A protein surface built largely from β-strands poses an awkward chemical problem. Greasy side chains lie beside acidic and polar ones, so a binder must cover the former without leaving the latter stripped of water and short of partners. Our example is a heme NO-binding domain-containing protein from Jannaschia, possibly one domain of a longer chain, and our binder is a nanobody. Every structure and outcome we discuss is computed, and nothing has been measured at the bench.

Here is the target: MHGMICKSLEGYVISAHGKDVWAAIARDAEVGIDGFEAMQSYPNEVFAAAQTAAAKRLGRDRLQLMEDIGIWICTHPPLQPVRRLFRFIGTSFRDLVLSLDEVEARARMAVPELELPIFHLCQVDDVEFEVQCTWPIPGASGLLTGILRTLADEYGALAMIEIDATQKVSAGWVEIVSIQLFDEDFQAPQAFSLGGAA

And here is the starting nanobody: QVQLQESGGGLVQPGGSLRLSCAASGRVSSNAGISWFRQAPGKEREFVATAFPPGFPDFYADSVQGRFTVSRDNAKNTVYLQMNSLKPEDTAVYYCAIEYETDDDGYYDYWGQGTQVTVSS

A model of the two together, with the target as the first chain:
């Protein structure tokens, strides 16, 4: 696991809960480190242990924790190479969704050792999409959900995003996220409704 | 409630083929993968393959890659495991399984009864 991913977990916890909470999580995880370094690689087990310890101490399940990290990556001022990969093309949230299966390849061009989840996009119909997330560890669906919800808000789009499956397979984990797009120019109901003949 | 029923097991010679079926009844998430596992006598249950809905890649254990193929018939709510080039080490009870809760740590909530596959000369 690349240190930038590990640092995102640490950074979220420190930012939201403070250094003392992070230090306790590092001790609970028994990983022998007090902090991650962005330019190092760590065994997947080290990140998974930290993820599990954080979820337990914060009283959140793994998917909730990973969603919070996804939100944190998108909303914090320090420039994150991962975040830029989601803001690359188009003028709409739809364009971003349609580009999701290119994200891992673009991430590896920017940071060759970066181990982002692989996304496979399936368009079910004009407004419904499904994303298969593949990663050596669990939580990719939570991470993607947090990123997508944050970016939908930035584009002014209304979307329903749900996690449909989280399954362990021999090579790692496969997780499914469904995305339903509503009108991107959502407006509050008012007298303009078709009953506006009044 | 989901109920799973495997069929198609039997005795086959090395190098032969078999096709297993897993019929699911009840409410199944349209997006969840249906997985095959196997358990040989005295061994732990091991992952074999997962069939996802059309448009997504399926997944295989290394030991069966290239020999086994999964497919899914959504209209019949049925998953198939085509087993080719069978070896004696493929002898096991084969189970299908499905995940029910998405916040579980990959735990499979529903399992079939199993179907015996025996590869012997």
């Amino acid at each position: 696991m690349h240190g930038m991913i590990c640092k995102s977990l640490e950074g979220y916890v420190i930012s939201a809960h403070g250094k003392d909470v992070w230090a306790a999580i590092a001790r609970d995880a028994e990983v022998g480190i007090d902090g991650f370094e962005a330019m190092q690689s760590y065994p997947n087990e080290v990140f998974a242990a930290a993820q599990t310890a954080a979820a337990k101490r914060l009283g959140r399940d793994r998917l909730q924790l990973m969603e919070d990290i996804g939100i944190w990556i998108c909303t914090h001022p320090p420039l994150q190479p991962v975040r830029r990969l989601f803001r690359f093309i188009g003028t709409s949230f739809r364009d971003l969704v349609l580009s999701l299966d290119e994200v891992e390849a673009r991430a590896r061009m920017a940071v060759p050792e970066l181990e982002l989840p692989i996304f496979h996009l399936c368009q079910v119909d004009d407004v419904e999409f499904e994303v298969q997330c593949t990663w050596p560890i669990p939580g990719a669906s939570g991470l993607l959900t947090g990123i997508l919800r944050t970016l939908a808000d930035e584009y002014g789009a209304l979307a329903m995003i749900e996690i449909d499956a989280t399954q362990k397979v021999s090579a790692g984990w496969v997780e499914i996220v469904s995305i339903q797009l509503f009108d991107e120019d959502f407006q509050a109901p008012q007298a303009f409704s078709l009953g506006g003949a009044a | 409630q989901v109920q799973l029923q495997e069929s198609g097991g039997g005795l086959v010679q090395p190098g032969g083929s078999l096709r297993l079926s897993c019929a699911a009844s009840g409410r199944v998430s349209s997006n969840a993968g249906i997985s095959w596992f196997r358990q040989a006598p005295g061994k732990e249950r091991e992952f074999v393959a997962t069939a996802f809905p059309p448009g997504f890649p399926d997944f295989y254990a290394d030991s069966v890659q290239g020999r086994f193929t999964v497919s899914r018939d959504n209209a019949k709510n049925t998953v198939y495991l085509q087993m080719n080039s069978l070896k004696p080490e493929d002898t096991a009870v084969y189970y299908c399984a499905i995940e029910y809760e998405t916040d579980d740590d990959g735990y499979y909530d529903y399992w079939g009864q199993g179907t015996q596959v025996t590869v012997s000369s």

We number residues sequentially along each chain, without an antibody scheme. At the outset, the nanobody cannot be placed reliably on the target.

## Step 1: F56I

We begin in CDR2, where F56I underperforms the starting design in silico. An aromatic ring becomes a branched aliphatic side chain, but neither version docks convincingly, so contacts cannot tell us why.

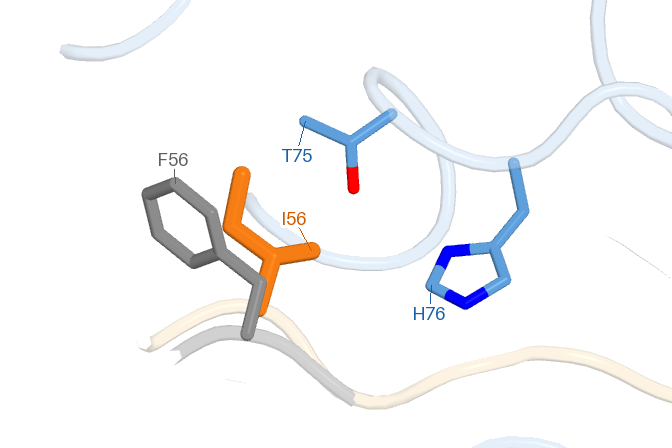
F56I near target Thr75 and His76, with the old side chain gray, the new one orange and target residues blue. Each close-up shows one of several predicted models, with close polar atoms joined by dashes; the description keeps to bonds found in a majority of the models.

## Step 2: G33K

G33K, in CDR1, is predicted to be harmful. It adds a long, positive side chain where there was none, and the binding mode remains unresolved.

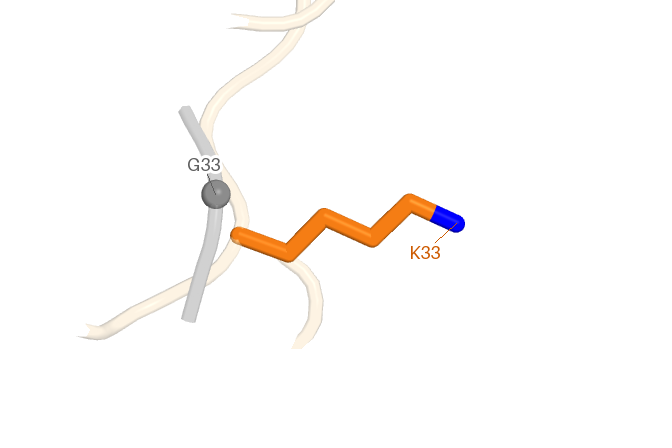
G33K, with no target residue near enough to draw.

## Step 3: F56L

F56L is expected to reduce affinity. Leucine keeps this CDR2 position hydrophobic, but again we have no trustworthy complex to interpret.

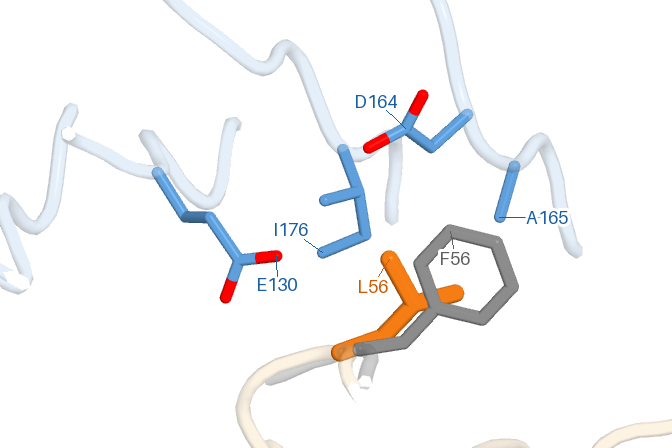
F56L with target Glu130, Asp164, Ala165 and Ile176.

## Step 4: F52Y

Adding a hydroxyl in CDR2 with F52Y underperforms in silico. The placement is still uncertain, and we keep the starting design.

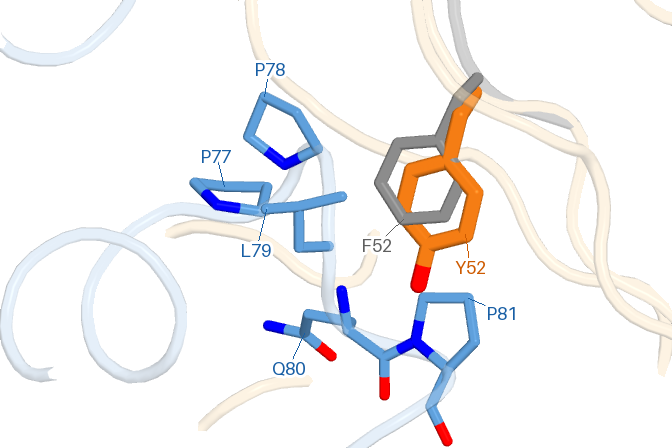
F52Y beside the target stretch from Pro77 to Pro81.

## Step 5: P54R

P54R, also in CDR2, is expected to enhance affinity, and a well-defined complex now appears. The new arginine lies against the target's Cys122, Val124 and Glu130, forming a salt bridge with the glutamate. It probably suits this mixed patch because its hydrocarbon stem can cover nonpolar atoms while its tip meets the acid. We carry Arg54 forward.

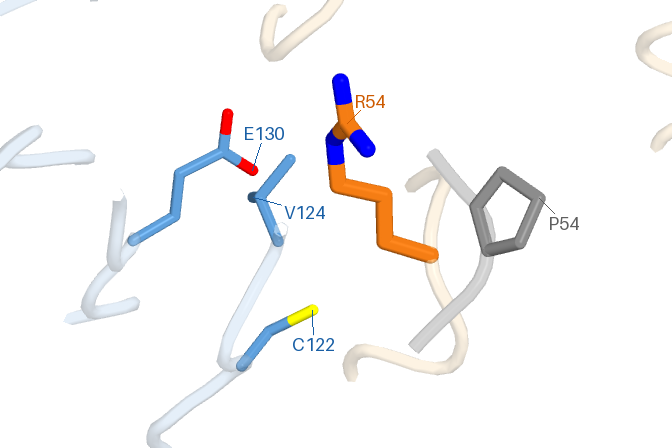
P54R with target Cys122, Val124 and Glu130.

## Step 6: E99I

In CDR3, E99I is predicted to be very harmful. The binder's Glu99 hydrogen-bonds through its backbone to target Gln167, and with isoleucine the whole complex becomes uncertain. A backbone bond does not require glutamate, so the cause may lie in how a β-branched residue shapes the loop.

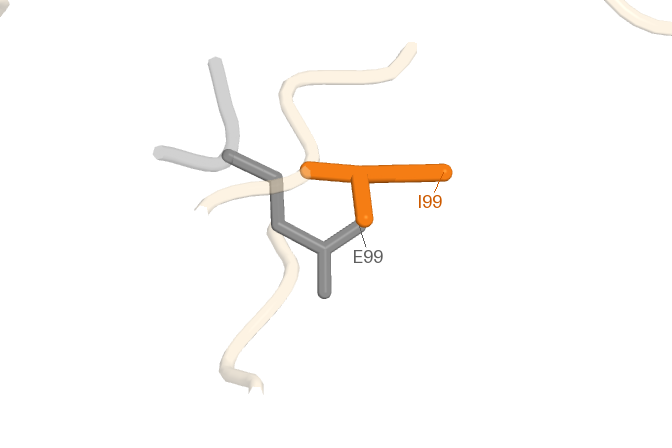
E99I, with no target residue within drawing range.

## Step 7: N31K

N31K, in CDR1, outperforms the best design so far by a wide margin in silico. Asparagine hydrogen-bonds to the target's Glu130 and Asp164 and touches Ile176. Lysine gives those up but stays against both acids and makes a salt bridge with Asp164. A positive charge appears to serve this acidic patch better than a neutral amide, and Lys31 stays.

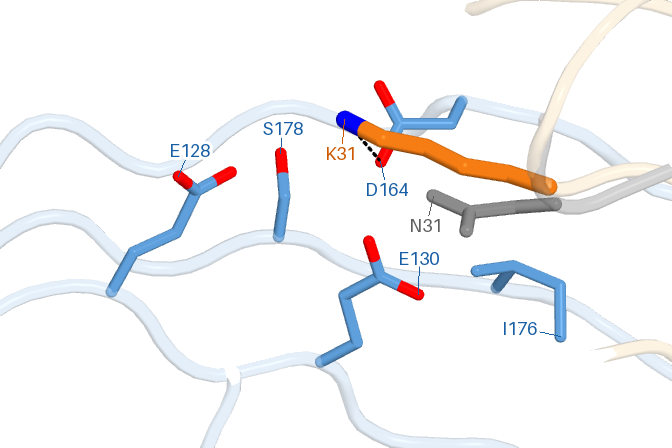
N31K with target Glu128, Glu130, Asp164, Ile176 and Ser178.

## Step 8: Y100L

Y100L is expected to reduce affinity. The CDR3 tyrosine rests on target Ala165 and Gln167, whereas leucine finds no lasting contact. Binder residues Glu99, Glu101 and Asp103 also lose hydrogen bonds, to Gln167, Thr166 and Ile163 respectively. New contacts elsewhere, including a salt bridge from Lys31 to target Glu128, do not compensate. The ring seems to hold CDR3 along the target strand.

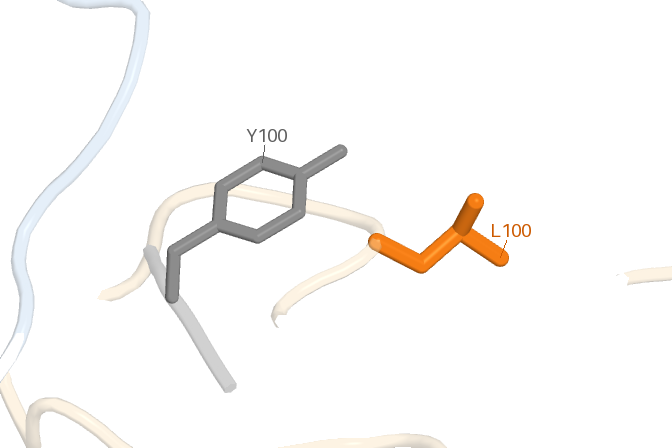
Y100L, with no target residue close enough to show.

## Step 9: D103G

Further along CDR3, D103G is predicted to be helpful. Glycine keeps the backbone-to-backbone hydrogen bond with target Ile163, while the aspartate's packing and side-chain hydrogen bond to that residue disappear. Those losses do not explain a gain. Perhaps glycine relaxes the loop, or shedding a negative charge helps near an acidic surface. We keep Gly103.

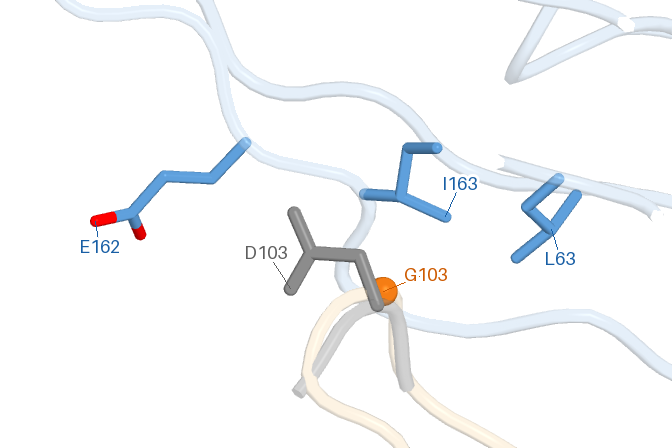
D103G with target Leu63, Glu162 and Ile163.

## Step 10: G33N

G33N underperforms badly in silico. The binder's Gly33 brings its backbone close enough to hydrogen-bond with target Gln167, and with asparagine no reliable complex emerges. There may be no room for a side chain here.

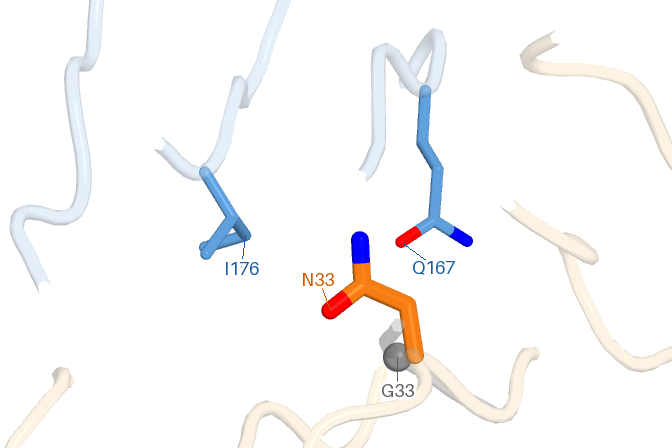
G33N with target Gln167 and Ile176.

## Step 11: P57K

P57K, in CDR2, is predicted to be harmless, though no real improvement. Lysine loses proline's contact with target His120 but preserves the backbone hydrogen bond to Gln132, and the binder's Phe52 gains a contact with Gln167. The side chain here seems to matter little, and we retain proline.

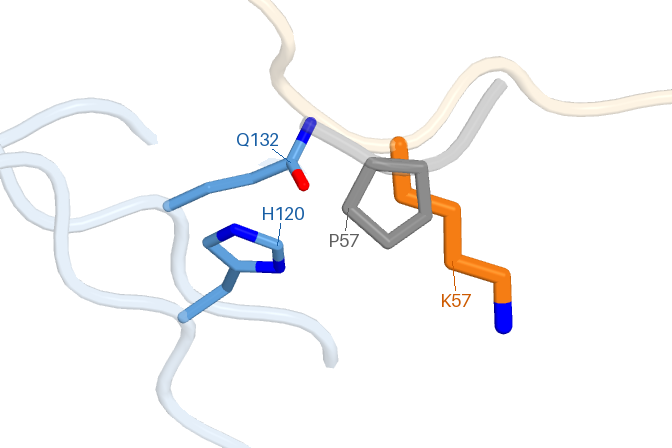
P57K with target His120 and Gln132.

## Step 12: F52Y

On the present design, F52Y is expected to reduce affinity sharply. Tyrosine keeps phenylalanine's hydrophobic contacts with target Val174 and Ile176 and adds a hydrogen bond to Gln167. But CDR3 rearranges: Glu99 exchanges its backbone bond to Gln167 for other contacts, and Tyr100 leaves Ala165 and Gln167. The hydroxyl may be competing for a glutamine that CDR3 depends on, so an added hydrogen bond can carry a net cost.

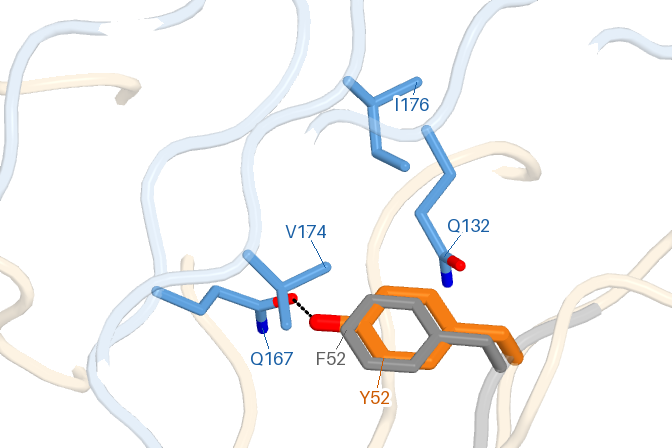
F52Y with target Gln132, Gln167, Val174 and Ile176.

## Step 13: Y100E

Y100E is predicted to be strongly harmful. Like leucine, glutamate fails to replace the ring against target Ala165 and Gln167. The backbone hydrogen bonds of the binder's Glu99, Glu101 and Gly103 go too, although Glu99 finds new contacts with Thr166. Both replacements suggest that the ring supports the loop, and negative charge may add a further penalty.

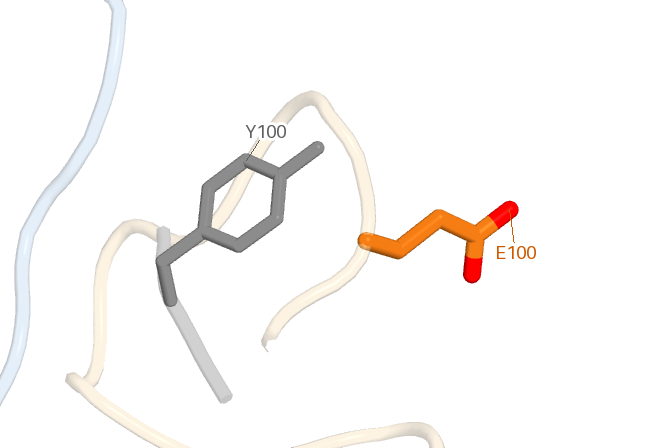
Y100E, with no target residue near enough to appear.

## Step 14: F56Y

F56Y underperforms the best design so far in silico. Phenylalanine spreads across the target's His120, Cys122, Glu130, Gln132 and Ile176. Tyrosine preserves most of this, trading the packing against Glu130 for a hydrogen bond, but neighboring Pro57 loses its backbone bond to Gln132. Accommodating the hydroxyl probably nudges CDR2 out of position.

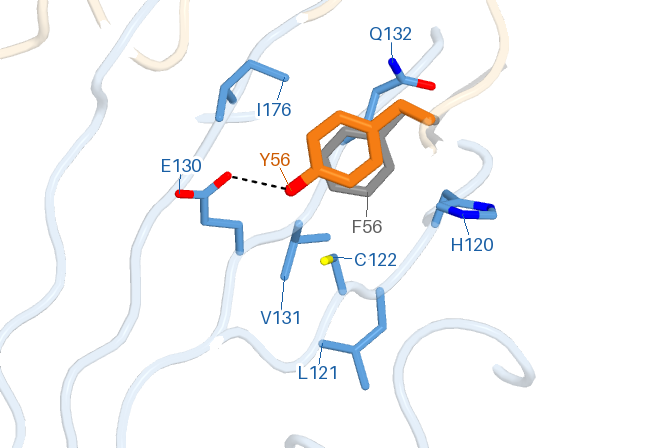
F56Y with target His120, Cys122, Glu130, Gln132 and Ile176.

## Step 15: F56S

With F56S, we expect a large reduction in affinity. Serine hydrogen-bonds to target Glu130 through both backbone and side chain, but the ring's broad contact is gone and the nanobody shifts. Its Arg54 leaves Cys122, and Tyr100 leaves Gln167. New salt bridges, from Lys31 to Glu162 and Arg54 to Glu128, apparently cannot replace the lost packing.

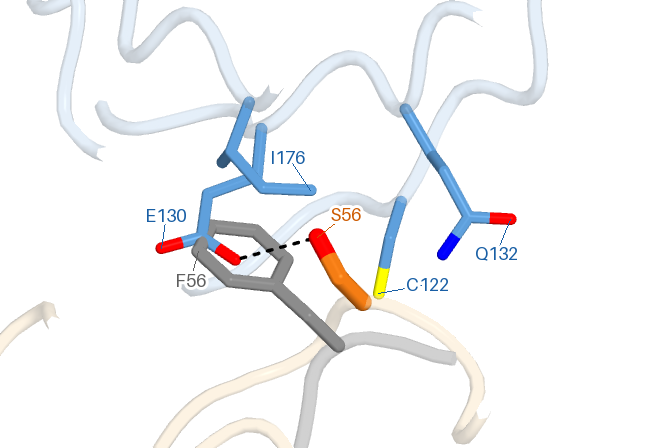
F56S with target Cys122, Glu130, Gln132 and Ile176.

## Step 16: G33D

G33D is predicted to be severely harmful. Glycine's backbone bond to target Gln167 gives way to a complex too uncertain to read. Positive, neutral and negative replacements have all fared worse, which points to size or backbone geometry more than charge.

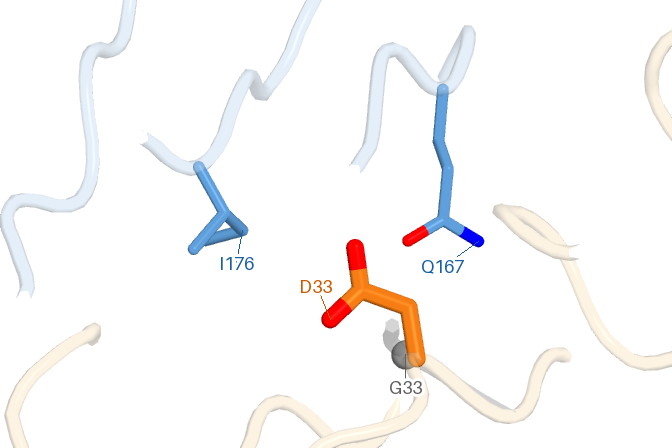
G33D with target Gln167 and Ile176.

## Step 17: F56I

Applied to the best design so far, F56I underperforms heavily in silico. Where phenylalanine spans the strands from target His120 to Ile176, isoleucine leaves us without a dependable binding mode. Together with leucine, serine and tyrosine, this suggests that the position needs a flat, unsubstituted ring, and that hydrophobicity alone is insufficient.

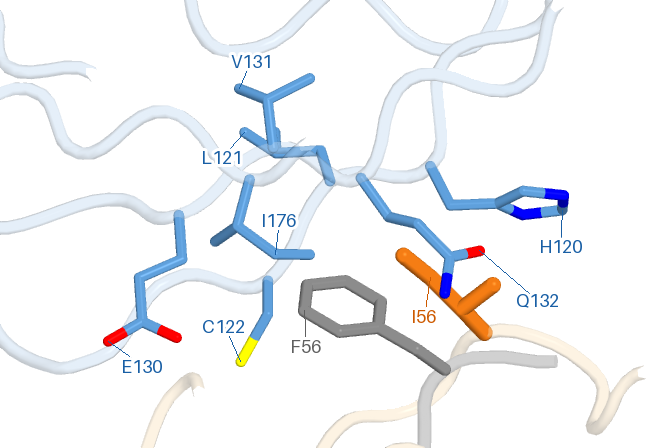
F56I with target His120, Cys122, Glu130, Gln132 and Ile176.

## What this target asks for

The best design overall comes from step 9 and combines P54R, N31K and D103G. It has a confidently modelled interface and far outperforms the start in silico.

Its sequence is: QVQLQESGGGLVQPGGSLRLSCAASGRVSSKAGISWFRQAPGKEREFVATAFPRGFPDFYADSVQGRFTVSRDNAKNTVYLQMNSLKPEDTAVYYCAIEYETGDDGYYDYWGQGTQVTVSS

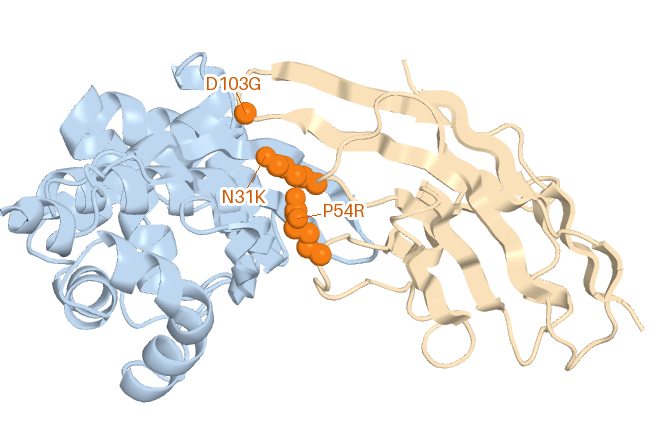
The whole final complex, with the target pale blue, the binder pale orange and the side chains that differ from the start as orange spheres.

The predictions favor positive side chains facing the target's acids: Arg54 at Glu130 and Lys31 at Asp164. Beside these, they favor phenylalanine at binder positions 52 and 56, covering the strands around Val174, Ile176 and Cys122. The binder's Phe47 and Phe59 extend that cover toward Val169, though neither is varied here.

Along the target strand from Ile163 to Gln167, the predictions favor backbone hydrogen bonds, with glycine at binder positions 33 and 103, glutamate over isoleucine at 99, and Tyr100 supporting CDR3. Position 57 tolerates lysine. The binder's Asp105 remains close to target Asp61, a possible repulsion left untested.

What the predictions disfavor is a side chain at position 33, the loss of a ring at 56 or 100, and a hydroxyl on the ring at 52 or 56, even when it brings a new hydrogen bond.